The target is a bacterial DNA polymerase beta domain protein region: MLHEKLLGSVKILSVDYDALINKLKEISFFIKEKNSKVIKIMLFGSFARGDYTPESDVDIMIIVKNSEKPFLFRADEFLDYFKEVPFDVNIIVYTKDEIEKMEKDNNIFIKEVLSYAVELG

The starting binder is a 118-residue nanobody (VHH): EVQLVESGGGLVQPGRSLTLSCAASGFNFIELVMGWYRQAPGKQRELVAAIEDDVTYYADSVKGRFTISRDNAKNSIYLQMNSLRPEDTALYYCAAVNVLLNPLDPYWGQGTQVTVSS

The site on the target includes loop residues K69 and P70, the helical residues F71 to R74, and a hydrophobic group formed by F44, I92, Y94 and F109. Helical E98, K101 and M102 and loop residue N107 also belong to it. The binder meets this surface with its three CDR loops and framework residue L47.

Numbering is sequential along each chain and follows no antibody scheme. All structures and binding effects described here are computed, not measured. Each step makes one substitution in the parent sequence, meaning the best design up to that point.

## Step 1: P103T

With P103T on the binder, predicted affinity decreases sharply relative to the parent sequence. In CDR3, P103 rests against target F71, I92 and F109, whereas the threonine variant cannot be placed reliably. A polar hydroxyl probably suits this hydrophobic patch poorly, and the loop also loses the restraint of the proline ring.

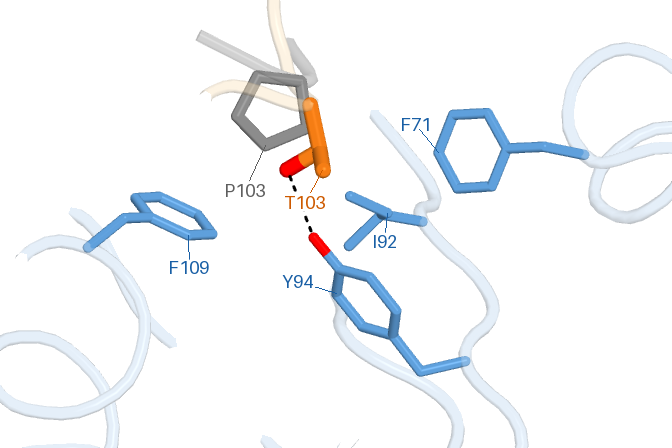
P103T is shown with target F71, I92, Y94 and F109, with the old side chain gray, the new one orange and target residues blue. Here and below, any dashes link polar atoms that lie close in one sampled model; some don't hold up in repeat predictions, and the text doesn't count them.

## Step 2: L104N

For the L104N variant, predicted affinity falls below that of the parent sequence. This CDR3 leucine contacts target F44 and I92, and with asparagine the binding arrangement becomes uncertain. An amide is costly to bury against nonpolar side chains, which may account for the loss.

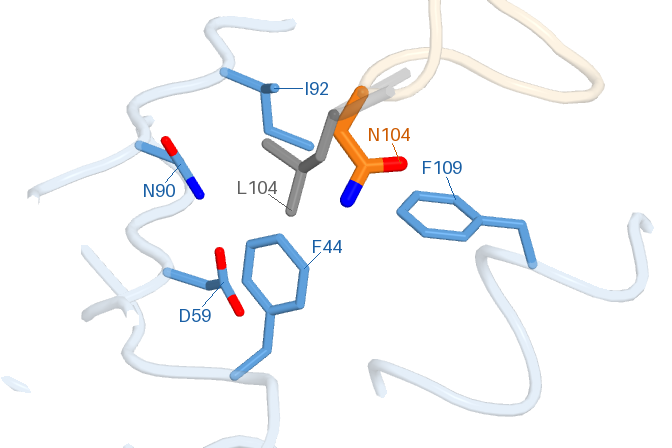
L104N is shown with target F44, D59, N90, I92 and F109.

## Step 3: E52M

If the binder acquires E52M, the complex is expected to be much less stable. E52 in CDR2 lies against target P70 and hydrogen-bonds to the backbone of target F71. No dependable complex emerges with methionine, a poor hydrogen-bonding partner, suggesting that the polar contact helps position CDR2.

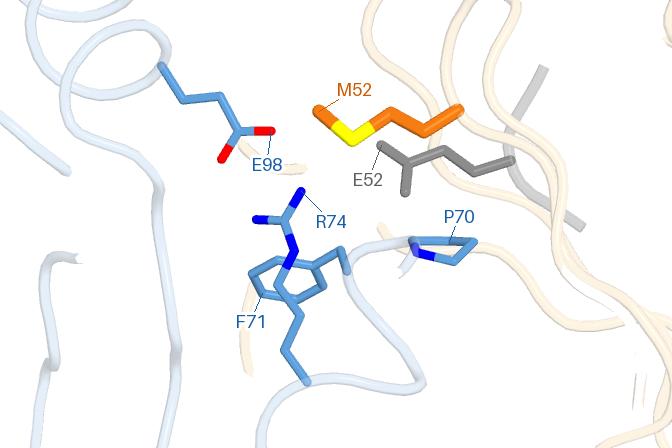
E52M is shown with target P70, F71, R74 and E98.

## Step 4: E52Q

Carrying E52Q, the binder is predicted to bind far better than the parent sequence. Glutamine keeps both the contact with target P70 and the hydrogen bond to the target F71 backbone, while removing a negative charge close to target E98. The likely benefit is relief of repulsion with almost no change in shape. E52Q is carried forward.

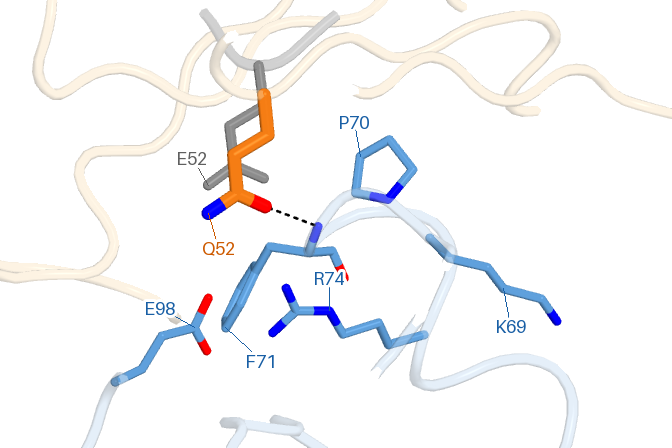
E52Q is shown with target K69, P70, F71, R74 and E98.

## Step 5: P103V

P103V yields a binder modelled to grip the target less firmly than the parent sequence. Valine retains target F71 and I92 and exchanges F109 for Y94, but the neighbouring binder residue L104 loses target I92. Hydrophobic character alone seems insufficient, perhaps because proline also sets the position of its neighbour.

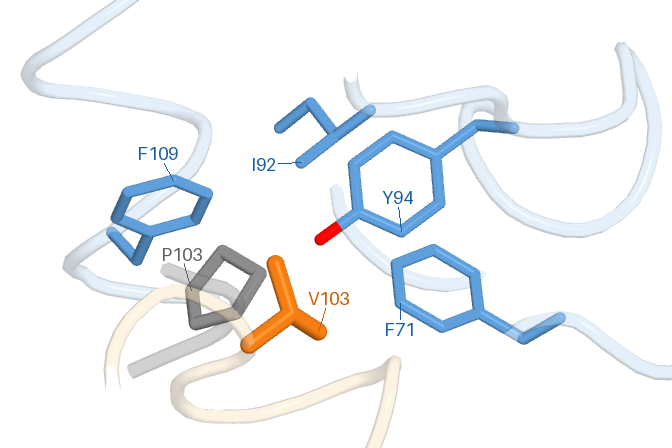
P103V is shown with target F71, I92, Y94 and F109.

## Step 6: Q52Y

With Q52Y on the binder, computed affinity decreases greatly. Glutamine fits beside target P70 and bonds to the F71 backbone, but the tyrosine variant has no well-defined placement. The bulky ring probably cannot present its hydroxyl where the amide sits, so Q52 stays.

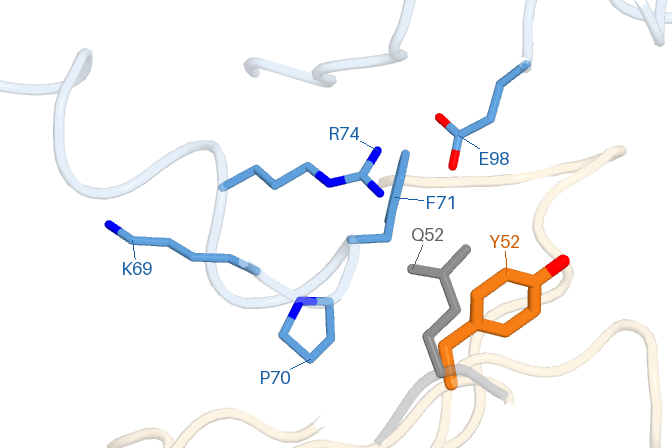
The Q52Y variant is laid onto the pose of the parent sequence, beside target K69, P70, F71, R74 and E98.

## Step 7: L104I

For the L104I variant, modelled affinity falls relative to the parent sequence. Leucine reaches target F44 and I92, whereas isoleucine keeps only F44. The two side chains are isomers, so the result points to shape: branching nearer the backbone appears to fill this space less well.

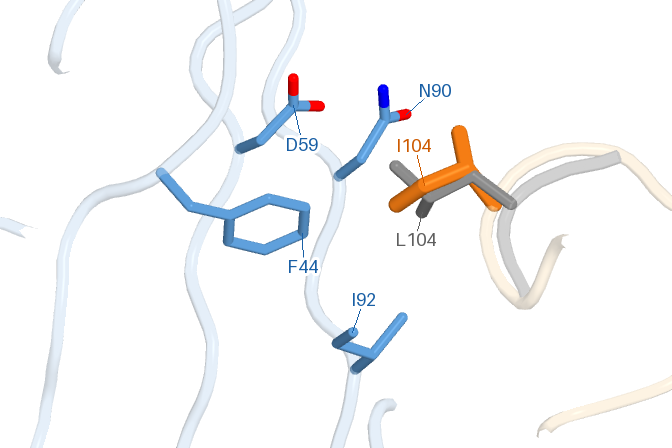
L104I is shown with target F44, D59, N90 and I92.

## Step 8: L100Y

Once the binder acquires L100Y, the complex is predicted to be more stable. The CDR3 leucine touches target M102 and makes a backbone hydrogen bond to target N107. Tyrosine preserves these and adds target K101, whose long aliphatic stem can lie against an aromatic ring. Elsewhere, binder Q52 gains a hydrogen bond to target R74, and either addition may contribute. L100Y joins E52Q in the parent sequence.

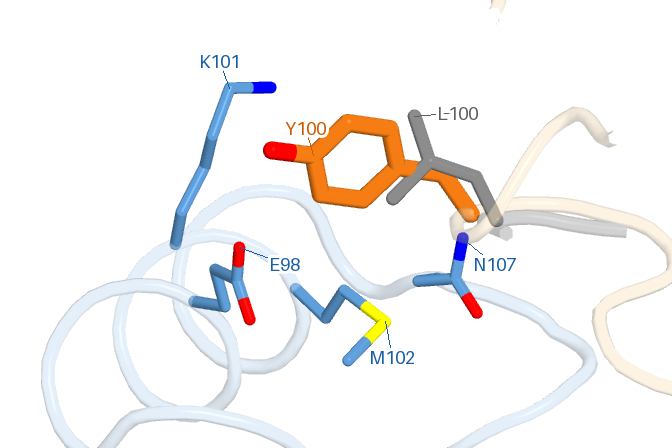
L100Y is shown with target E98, K101, M102 and N107.

## Step 9: A50L

Carrying A50L, the binder is expected to bind far worse than the parent sequence. The methyl group of A50 in CDR2 nestles among target P70, L72 and F73. With leucine, the model settles on no reliable arrangement, most likely because alanine already fills the available room.

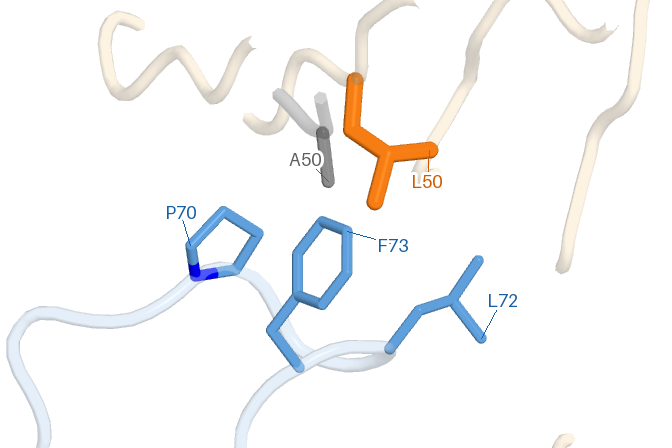
A50L is shown with target P70, L72 and F73.

## Step 10: V33F

V33F yields a binder with a much weaker predicted grip than the parent sequence. V33 in CDR1 contacts target F71 and L72, but phenylalanine retains only F71, and binder V55 loses target K69. The larger ring plausibly pushes this part of the interface out of alignment.

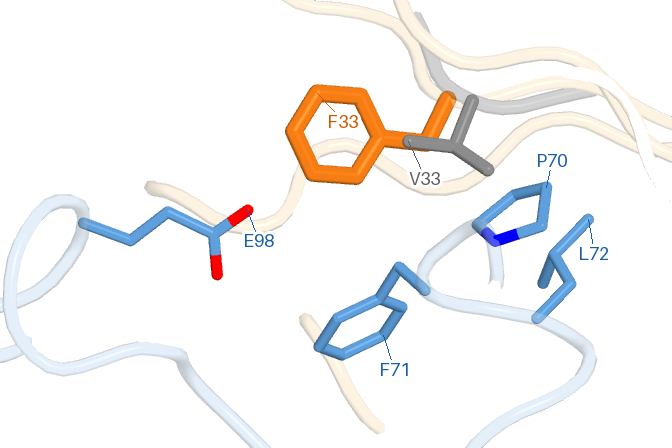
V33F is shown with target P70, F71, L72 and E98.

## Step 11: V99I

With V99I on the binder, predicted affinity increases over the parent sequence. V99 in CDR3 sits against target F71 and Y94 and makes a backbone hydrogen bond to Y94. Isoleucine keeps these contacts and extends to target E98, while binder L104 gains target N90. The extra carbon appears to fill spare space while preserving the branching of valine. The parent sequence becomes E52Q+V99I+L100Y.

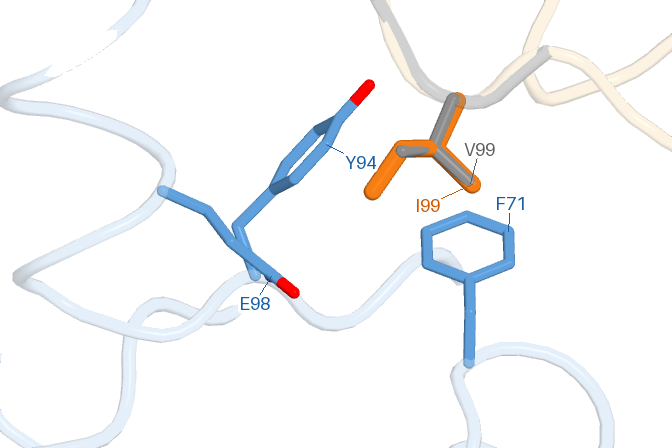
V99I is shown with target F71, Y94 and E98.

## Step 12: Y57W

For the Y57W variant, computed affinity stays about level. Y57 in CDR2 lies along target K69, P70 and F73. Tryptophan adds target E68, while binder L104 loses target N90. The larger ring brings no evident net benefit, and tyrosine is retained.

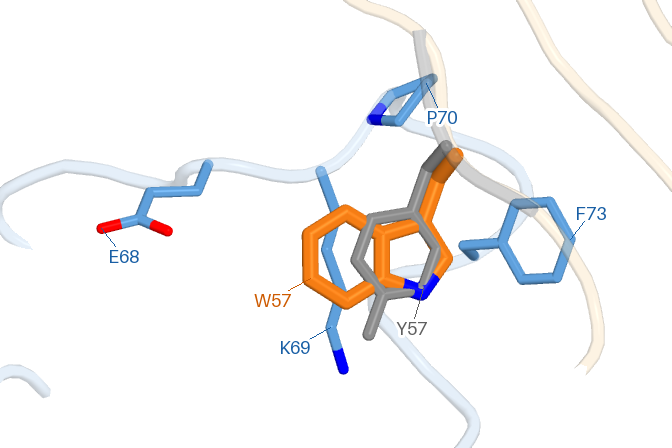
Y57W is shown with target E68, K69, P70 and F73.

## Step 13: Y57E

If the binder acquires Y57E, the complex is expected to be about as stable as before. Glutamate keeps target P70 and F73 but gives up the contact with target K69, despite their opposite charges. An aromatic ring therefore seems dispensable here. The parent sequence is unchanged.

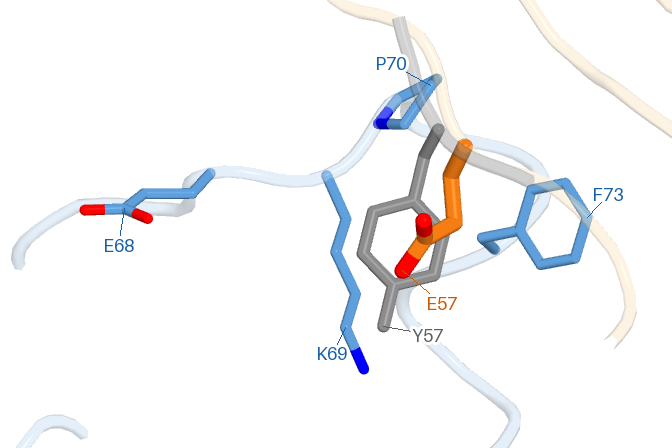
Y57E is shown with target E68, K69, P70 and F73.

## Step 14: P103V

Carrying P103V, now alongside V99I and L100Y, the binder is predicted to bind worse than the parent sequence. Proline here contacts target F71, I92, Y94 and F109. Valine drops Y94, and binder L104 loses target N90 and I92. The loss of I92 repeats that in step 5, supporting the idea that proline holds L104 in place.

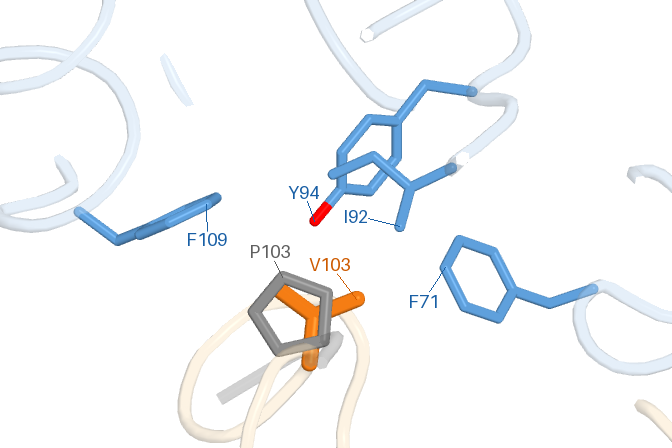
P103V is shown with target F71, I92, Y94 and F109.

## Step 15: G35M

G35M yields a binder modelled to hold the target far less firmly than the parent sequence. G35 in CDR1 only grazes target L72. Methionine makes fuller contact with it, but binder V33, L47 and A50 lose target F71, L72 and P70, respectively. The added side chain probably wedges the surfaces apart.

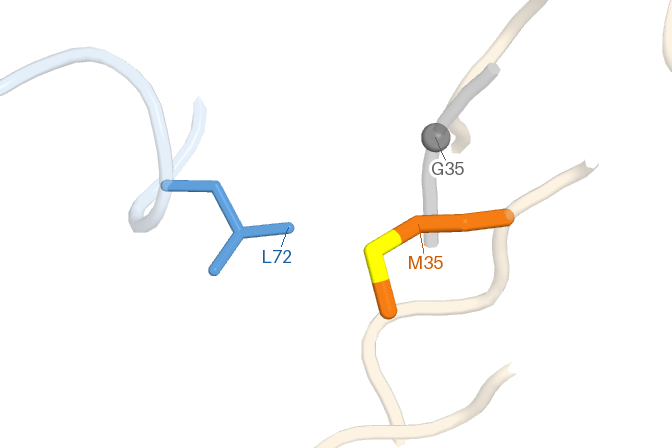
G35M is shown with target L72.

## Step 16: Y57D

With Y57D on the binder, predicted affinity roughly matches that of the parent sequence. Like glutamate, aspartate keeps target P70 and F73 and loses K69. Even a short, charged side chain appears to be tolerated, although it is not carried forward.

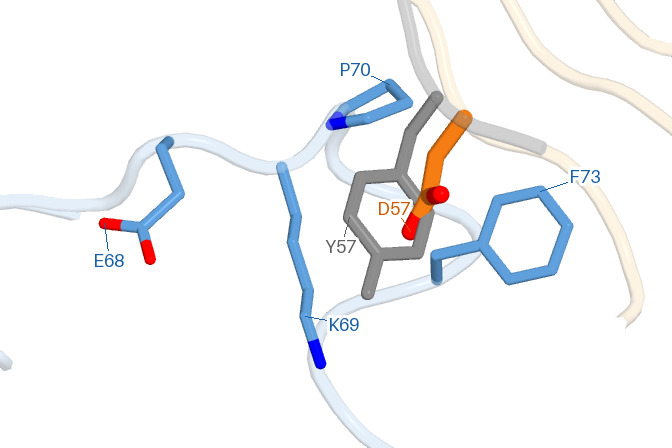
Y57D is shown with target E68, K69, P70 and F73.

## Step 17: Y57F

For the Y57F variant, modelled affinity is essentially level with the parent sequence. Phenylalanine preserves the contacts with target K69, P70 and F73, while binder L104 loses target N90. The tyrosine hydroxyl seems to contribute little, and Y57 remains.

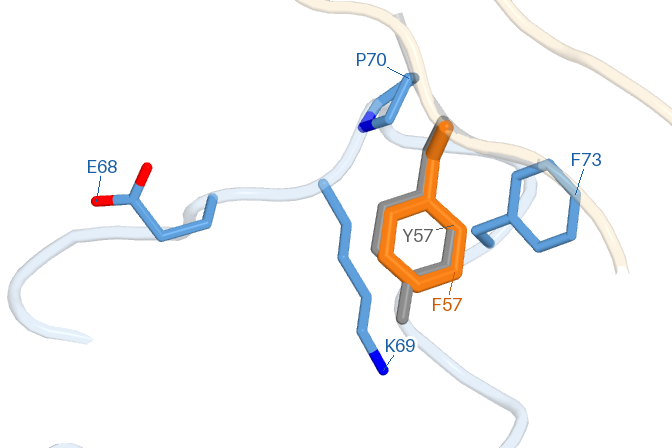
Y57F is shown with target E68, K69, P70 and F73.

## Final design

The best design is E52Q+V99I+L100Y, which is predicted to bind far better than the starting binder: EVQLVESGGGLVQPGRSLTLSCAASGFNFIELVMGWYRQAPGKQRELVAAIQDDVTYYADSVKGRFTISRDNAKNSIYLQMNSLRPEDTALYYCAAVNIYLNPLDPYWGQGTQVTVSS

Its interface is modelled with confidence. In this complex, binder Q52 hydrogen-bonds to target R74 and E98 as well as to the target F71 backbone.

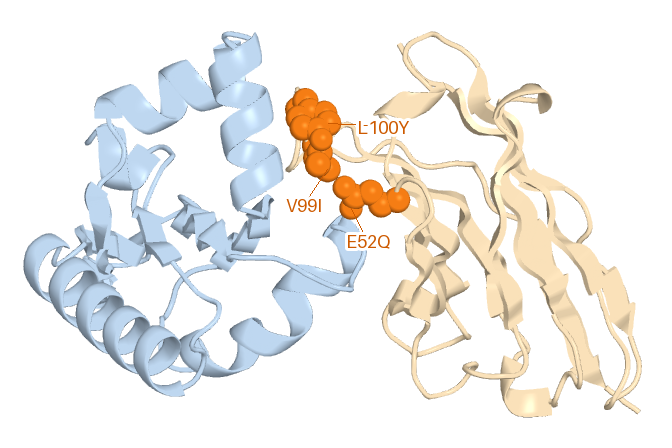
The final complex is shown with the target pale blue, the binder pale orange and the side chains of E52Q+V99I+L100Y as orange spheres.

## What the target wants from a binder

The predictions favor a close fit around target P70 to F73, provided by binder V33, L47, A50, V55 and V97. Small side chains are preferred at binder positions 33, 35 and 50, where each enlargement tried causes a large predicted loss. At binder position 52 they favor glutamine, which is neutral and able to hydrogen-bond. A negative charge near target E98 is disfavored, as are methionine and tyrosine at this position.

In CDR3, the predictions favor isoleucine at 99 and tyrosine at 100, which extend contact to target E98 and K101 while preserving the backbone hydrogen bonds. They also favor proline at 103 and leucine at 104 against the hydrophobic surface around target I92, where both polar and β-branched replacements are best avoided. Binder position 57 is permissive, accepting aromatic and acidic side chains with little predicted change in binding.